Researcher: Which surface of the target does this antibody Fv cover? The target is a cupin from Roseateles, possibly a single domain of the protein.

Target sequence: MPDGPLRLLVNRYVIREGANLPWHLHPEQRYAYVESGSIRVEDERGNSQVYAPGQTLVEQRQVVHRGINLGQGEVSLLVFDYVPRGVHTNTVVRTSAP

Starting design: VH: QVQLVQSGAEVKKPGSSVKVSCRASGGTSGYALTSWVRQAPGQGLEWMGGIIIAVGKTHYAQKFQGRVTITADASTSTAYMELSSLRSEDTAVYYCAREESTDNDDGYTENGAFPYWGQGTLVTVSS VL: AIRMTQSPSSVSASVGDRVTITCRASQSIFFFLAWYQQKPGKAPKLLIYSASNLQSGVPSRFSGSGSGTDFTLTISSLQPEDFATYYCQQYFNFPFTFGPGTKVDIK

Computed backbone of the complex, before any changes:
Amino acid sequence: MPDGPLRLLVNRYVIREGANLPWHLHPEQRYAYVESGSIRVEDERGNSQVYAPGQTLVEQRQVVHRGINLGQGEVSLLVFDYVPRGVHTNTVVRTSAP
Amino acid sequence: QVQLVQSGAEVKKPGSSVKVSCRASGGTSGYALTSWVRQAPGQGLEWMGGIIIAVGKTHYAQKFQGRVTITADASTSTAYMELSSLRSEDTAVYYCAREESTDNDDGYTENGAFPYWGQGTLVTVSS
Amino acid sequence: AIRMTQSPSSVSASVGDRVTITCRASQSIFFFLAWYQQKPGKAPKLLIYSASNLQSGVPSRFSGSGSGTDFTLTISSLQPEDFATYYCQQYFNFPFTFGPGTKVDIK
Repeated sequence: MPDGPLRLLVNRYVIREGANLPWHLHPEQRYAYVESGSIRVEDERGNSQVYAPGQTLVEQRQVVHRGINLGQGEVSLLVFDYVPRGVHTNTVVRTSAP
Repeated sequence: QVQLVQSGAEVKKPGSSVKVSCRASGGTSGYALTSWVRQAPGQGLEWMGGIIIAVGKTHYAQKFQGRVTITADASTSTAYMELSSLRSEDTAVYYCAREESTDNDDGYTENGAFPYWGQGTLVTVSS
Repeated sequence: AIRMTQSPSSVSASVGDRVTITCRASQSIFFFLAWYQQKPGKAPKLLIYSASNLQSGVPSRFSGSGSGTDFTLTISSLQPEDFATYYCQQYFNFPFTFGPGTKVDIK
């Protein structure tokens, strides 16, 4: 178990058609399941991967990345964040691209 | 602090329509899901539908079979619920409720855990 | 639609008692479950979200647990202000649905 008291945050996130989300990172590792749509995830290390419905994506802590909705219609994700108690969000937006 | 203020009580005849308003104040995002939940006297809670005001996206419970229409005016942060072809069993308190707004760049959420509720609007349908 | 059930439908309890309310979903809702308290004439008040997270301003005697189909709300030491009706609610799939409620009355 990680140190200290932790809490699970669960959200359904919707990414609209044509969205090019800003570069960001998660202080803690994020788990997401693609319910619908396809999303490309690019990271600061030069990696790029496309995720389709039914696939799980794991976003490593402290790695700057972004998501791009590749298709027609919305992308819907089930998002699971396991964060320290007192933390209300697991996302830090970066003001400039890598 | 988010506050939701609803329009006043209404008395309606069977077959008519009612439109209830819900105005949000206190710096809420238009990307928070705003829902309508009703409660008949002595009964439990029933989700009717909801809207994301900023984008106009709606969701409806099938039970109302096209009788409910949810709209919004983004310029006034107001949601509306119209229920048509009223029946006596539609007598209930109608609440609006809103999820916690998330201001991040991952998109927007469609959650149903509601920390914010309006005061309720009693709609009485009687012949 | 996902059917939610609650047990018991009512309970009579004394101040200081431990009260446990269960909620069951007709299919997995993972952790997408909320608990509400409602007093007569008032709007519901959110107690728990994401199955186990205490809403800001809610006393620590309230706790939630469970995942999948089976969930529990616990009041560790019942207080006079806790006599109310409690509802669970799933928000995994539309339409969102509530359980039928559990009334907690003074013994």

Modeller: Mainly a stretch of strand near the N-terminus, with neighbouring strands and loops. Every structure and outcome here is computed, not measured. H: and L: mark the binder's heavy and light chains, each numbered sequentially, and residues without a prefix belong to the target.

Researcher: The first round pairs H:Y108→F in CDR-H3 with L:F31→H in CDR-L1. Would that be a step backward?

Modeller: Yes, predicted binding worsens. One swap removes a hydroxyl and the other makes a ring more polar, but neither the start nor the variant has a reliable placement on the target, so contacts cannot explain it.

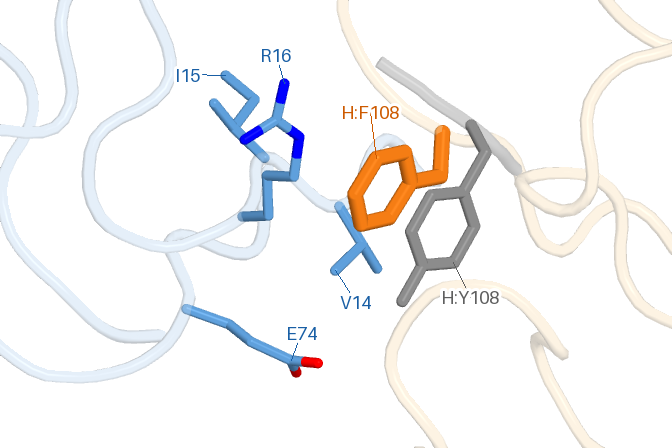
H:Y108→F beside V14, I15, R16 and E74, with the old side chain gray, the new one orange and the target blue. Only one of the repeated predictions is pictured each time, with dashes for its possible hydrogen bonds; the text follows the consensus of the predictions, so the two can differ.

Researcher: Is L:F30→L, in CDR-L1, predicted to strengthen or weaken binding?

Modeller: To strengthen it, and this becomes the working design. The binder now takes a definite position, with the leucine resting against F80. A smaller hydrophobic side chain may fit there more easily, though the uncertain starting position prevents a direct comparison.

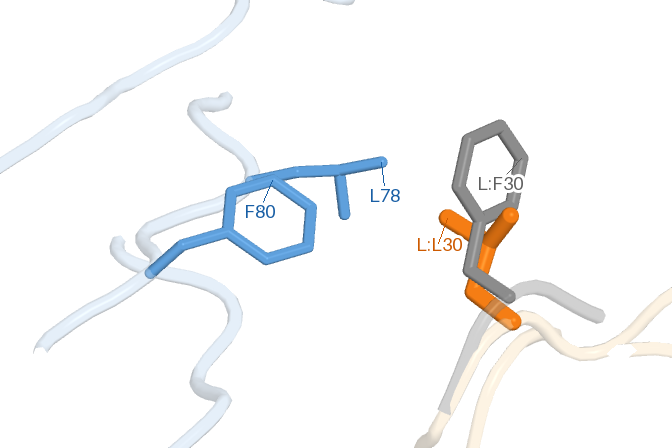
L:F30→L with L78 and F80.

Researcher: Does H:E100→N/H:Y108→V, both in CDR-H3, bind more tightly than the working design?

Modeller: No, it is expected to bind far less tightly. H:E100 only grazes H88, but H:Y108 pairs its backbone with V14, lies against V14 and R16, and hydrogen-bonds to E74. The variant has no dependable placement. I suspect the loss of tyrosine's reach and hydroxyl, though the swaps are not separated.

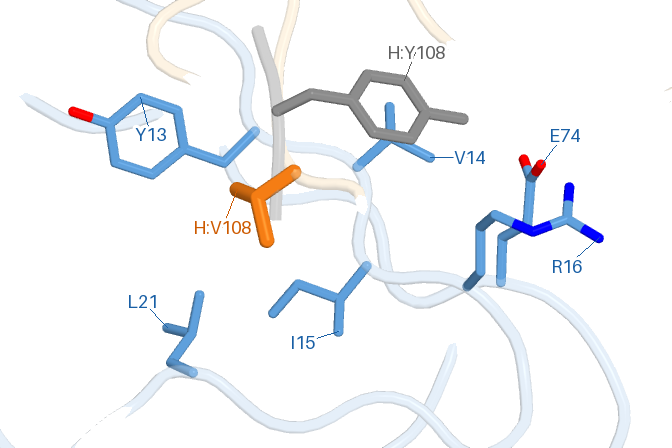
H:Y108→V among Y13, V14, I15, R16, L21 and E74.

Researcher: Does H:T102→A/L:F32→N, in CDR-H3 and CDR-L1, make the association less stable?

Modeller: Yes, much less stable in the prediction. H:T102 just brushes Y13, H88 and T89, whereas L:F32 covers V10, N11 and L78. After the swaps, the binder's position is uncertain. A small polar amide is probably a poor cover for that largely hydrophobic patch, but the alanine may contribute too.

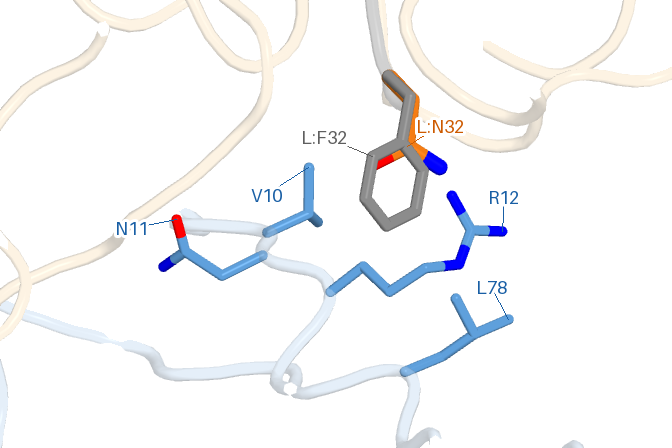
L:F32→N laid onto the earlier design's pose, with V10, N11, R12 and L78.

Researcher: Is H:D103→L, in CDR-H3, harmful or helpful?

Modeller: Harmful, the prediction says. Aspartate both touches Y13 and hydrogen-bonds to it, while leucine keeps only the touch. H:D106 gains contact with N20, but H:V55 leaves R16 and L:S50 leaves L9. The position seems to need a polar partner for Y13.

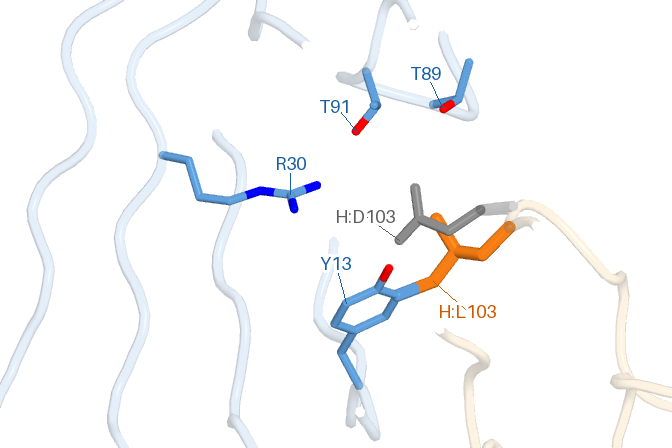
H:D103→L with Y13, R30, T89 and T91.

Researcher: Would L:N93→R, in CDR-L3, be a step backward?

Modeller: No, a predicted step forward, and it joins the working design. The asparagine skims R12 and the arginine has no lasting contact with the target, so the contacts leave this gain unexplained.

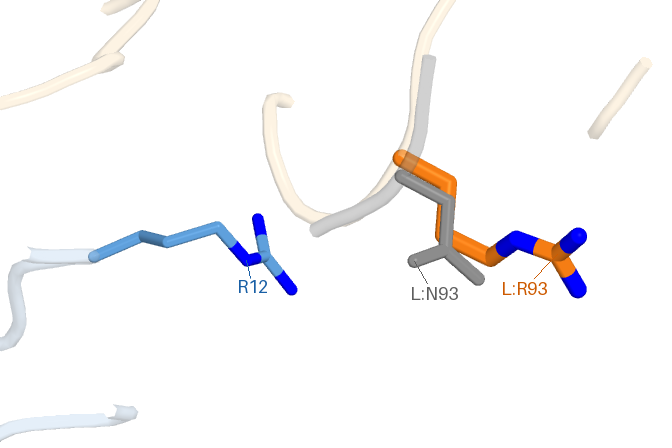
L:N93→R near R12.

Researcher: Next is L:F31→G/L:Y49→F, in CDR-L1 and the framework. Stronger or weaker?

Modeller: Predicted binding is stronger, and both swaps are kept. L:F31 lies against L8 and V10, while glycine hardly reaches V10. L:Y49 hydrogen-bonds to R7 and touches L9, while phenylalanine meets H88 instead. L:N53 shifts from R7 to L9, and L:L30 makes contact with F80. Removing bulk may let the light chain settle better, but neither swap can be credited alone.

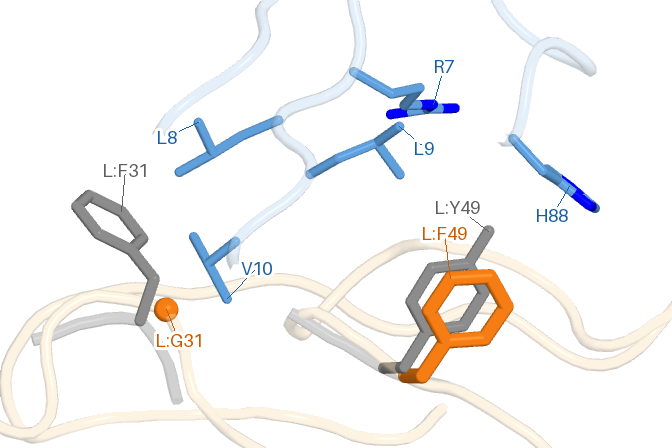
L:Y49→F and L:F31→G with R7, L8, L9, V10 and H88.

Researcher: Does H:G107→I/L:F32→V, in CDR-H3 and CDR-L1, bind more tightly?

Modeller: No, far less tightly, as modelled. Glycine only brushes Y13, V14 and L21, while isoleucine presses against Y13, I15 and L21. H:D106 also gains a backbone bond with R16, and L:F49 reaches L9. But valine keeps only V10, giving up the ring's contacts with N11 and L78. As with the earlier asparagine, losing that ring is a plausible cause, though again not isolated.

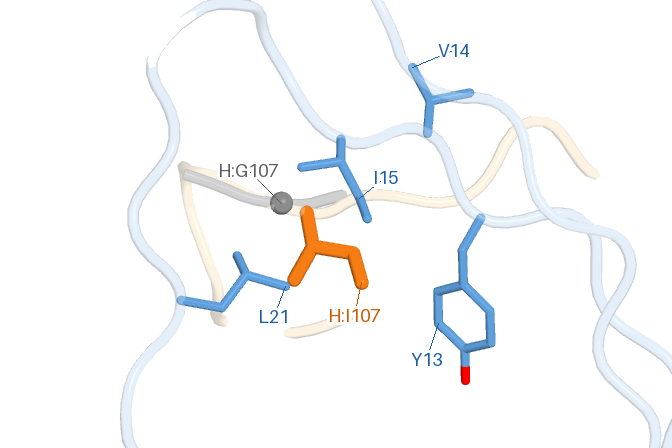
H:G107→I with Y13, V14, I15 and L21.

Researcher: Does H:T109→I/L:N53→G, in CDR-H3 and CDR-L2, destabilize the complex?

Modeller: Yes, the computed loss is large. Isoleucine keeps threonine's contact with Y13 and adds N11, and L:F49 reaches L9, but H:N111 loses its hydrogen bond to the R12 backbone. Glycine gives up L:N53's bond to the L8 backbone and its contact with L9. The added hydrophobic contact apparently cannot pay for polar links lost along the strand.

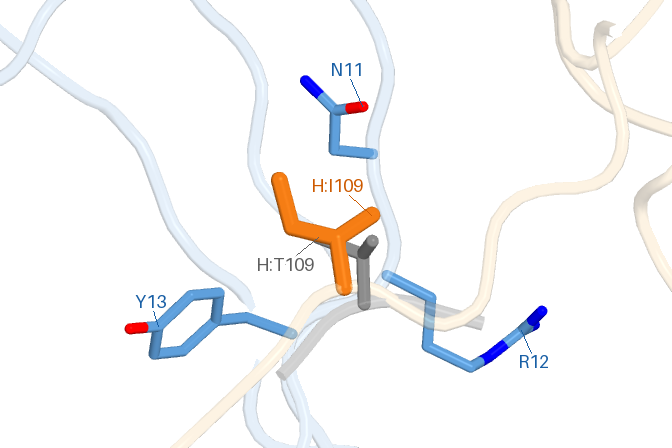
H:T109→I with N11, R12 and Y13.

Researcher: Is H:D105→E/H:D106→N, both in CDR-H3, harmful or helpful?

Modeller: Neither, by the prediction, so the working design stays. Position 105 goes from grazing R16 to bonding with it through the binder's backbone. At 106, the salt bridge to R16 gives way to a backbone pairing with it. The asparagine still touches A19, and now touches N20 and bonds to its backbone, while H:G107 gains a backbone bond to Y13. The new hydrogen bonds may roughly offset the lost charge pair.

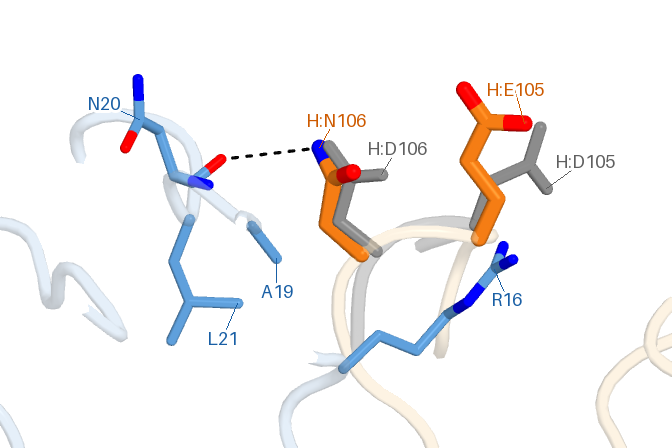
H:D106→N and H:D105→E with R16, A19, N20 and L21.

Researcher: Would H:T109→I by itself be a step backward?

Modeller: Yes, predicted binding worsens, though less than when L:N53→G accompanies it. Isoleucine again touches N11 as well as Y13, and H:N111 again loses its bond to the R12 backbone. New contacts of L:F49 with L9 and L:N53 with R7 do not make up for it. I infer that the larger side chain disturbs the loop's fit, and that removing L:N53 carries its own cost.

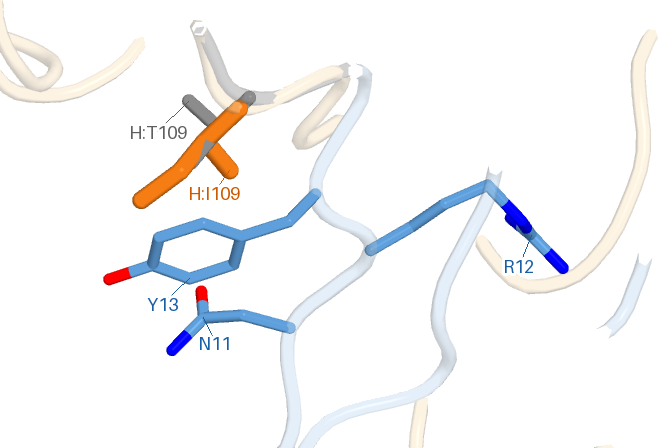
H:T109→I as a single swap, with N11, R12 and Y13.

Researcher: Does H:D105→E/H:G107→L, both in CDR-H3, strengthen or weaken binding?

Modeller: It is predicted to strengthen it, and both swaps go forward. The longer glutamate forms a salt bridge with R16, which aspartate hardly reaches, and leucine rests on Y13, which glycine only skims. H:D106 gains a backbone pairing with R16, H:E110 meets R12 and L:F32 meets F80, while L:F49 leaves H88. Charge pairing and hydrophobic cover both suit this site, but their shares are unknown. The glutamate brings no net gain when paired with H:D106→N.

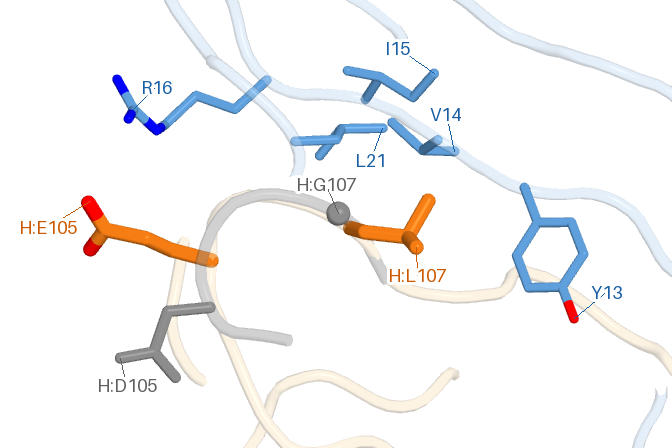
H:G107→L and H:D105→E with Y13, V14, I15, R16 and L21.

Researcher: Does L:S50→M, in CDR-L2, bind more tightly than that?

Modeller: No, far less tightly in the prediction. Serine touches L9 and hydrogen-bonds to the V10 backbone. Methionine touches both residues but loses the bond. H:L107 gains L21, yet H:E110 comes away from R12 and L:F32 from F80. This close to the strand, there seems to be room only for a small polar side chain.

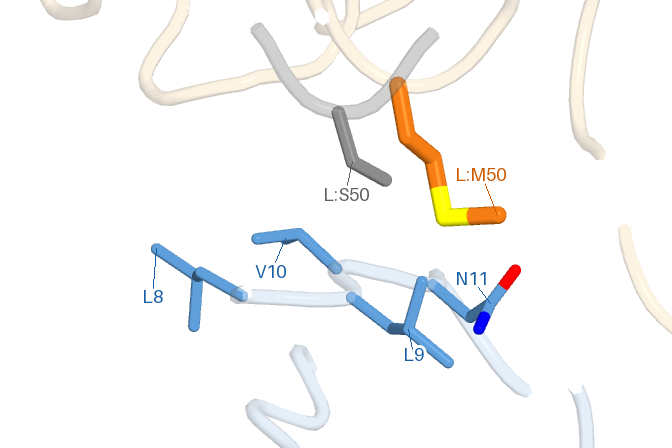
L:S50→M with L8, L9, V10 and N11.

Researcher: Does L:S50→T/L:F94→Y, in CDR-L2 and CDR-L3, make the association less stable?

Modeller: Yes, it is predicted to be much less stable. Threonine touches L8, L9 and V10 but lacks serine's bond to the V10 backbone, despite having a hydroxyl. At 94, a faint contact with R12 disappears. Perhaps even an extra methyl spoils the bonding geometry at 50, although the tyrosine could share the blame.

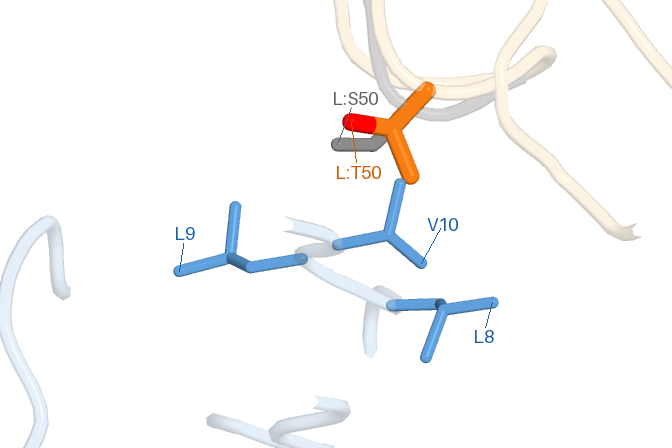
L:S50→T with L8, L9 and V10.

Researcher: Is L:Y91→I/L:F96→R, both in CDR-L3, harmful or helpful?

Modeller: Very harmful, going by the prediction. L:Y91 lies against V10 and bonds through its backbone to R12, whereas isoleucine merely grazes R12. Arginine at 96 loses phenylalanine's slight touch on R12 and puts a like charge in the vicinity. The contacts of H:E110 with R12 and L:F32 with F80 also go. Either swap could be responsible.

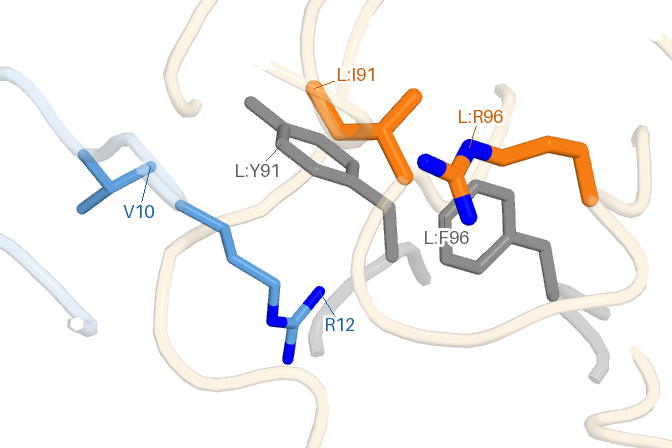
L:Y91→I and L:F96→R with V10 and R12.

Researcher: Would H:Y108→M/L:N53→D, in CDR-H3 and CDR-L2, be a step backward?

Modeller: Yes, modelled binding worsens. Methionine keeps the backbone pairing and side-chain contact with V14 but loses the hydrogen bond to E74. Aspartate trades the bond to the L8 backbone for a salt bridge with R7 and contact with R7 and L9, and H:L107 gains L21. The lost hydrogen bonds probably outweigh these gains, but their effects cannot be separated.

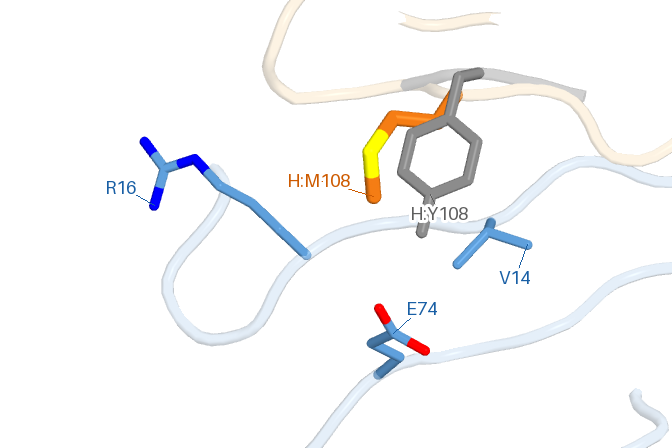
H:Y108→M with V14, R16 and E74.

Researcher: Which design is best overall?

Modeller: The one carrying H:D105→E/H:G107→L/L:F30→L/L:F31→G/L:Y49→F/L:N93→R. It is predicted to bind far better than the start, and its modelled interface is well defined.

Final design: VH: QVQLVQSGAEVKKPGSSVKVSCRASGGTSGYALTSWVRQAPGQGLEWMGGIIIAVGKTHYAQKFQGRVTITADASTSTAYMELSSLRSEDTAVYYCAREESTDNEDLYTENGAFPYWGQGTLVTVSS VL: AIRMTQSPSSVSASVGDRVTITCRASQSILGFLAWYQQKPGKAPKLLIFSASNLQSGVPSRFSGSGSGTDFTLTISSLQPEDFATYYCQQYFRFPFTFGPGTKVDIK

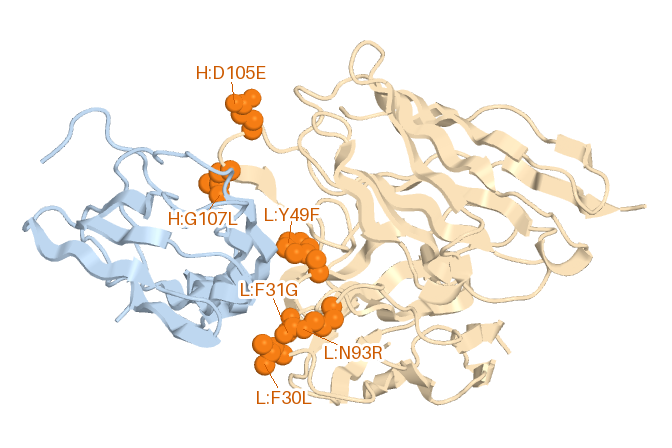
The whole final complex, with the target pale blue, the binder pale orange and the side chains that differ from the start as orange spheres.

Researcher: So what does this target want from a binder?

Modeller: The predictions favor hydrogen bonds along the main chain from L8 to R16. H:D106, H:Y108 and H:E110 pair backbones with R16, V14 and R12, while H:N111, L:S50 and L:N53 bond to the backbones of R12, V10 and L8. Around those bonds, they favor acids at H:105 and H:106 for R16, and H:K57 and the H:Y108 hydroxyl for E74. Hydrophobic cover comes from H:L107 on Y13, L:L30 on F80, and the rings of L:F32, L:Y91 and L:F92 across V10, L78 and F80.

The clearest things to avoid are larger or more hydrophobic replacements for L:S50, H:T109 and H:D103, each of which lowers predicted binding by itself. Replacing the aromatics H:Y108, L:F32 or L:Y91 also looks costly, though that evidence comes only from paired swaps. In these predictions, extra contact seldom repays a lost hydrogen bond to the strand.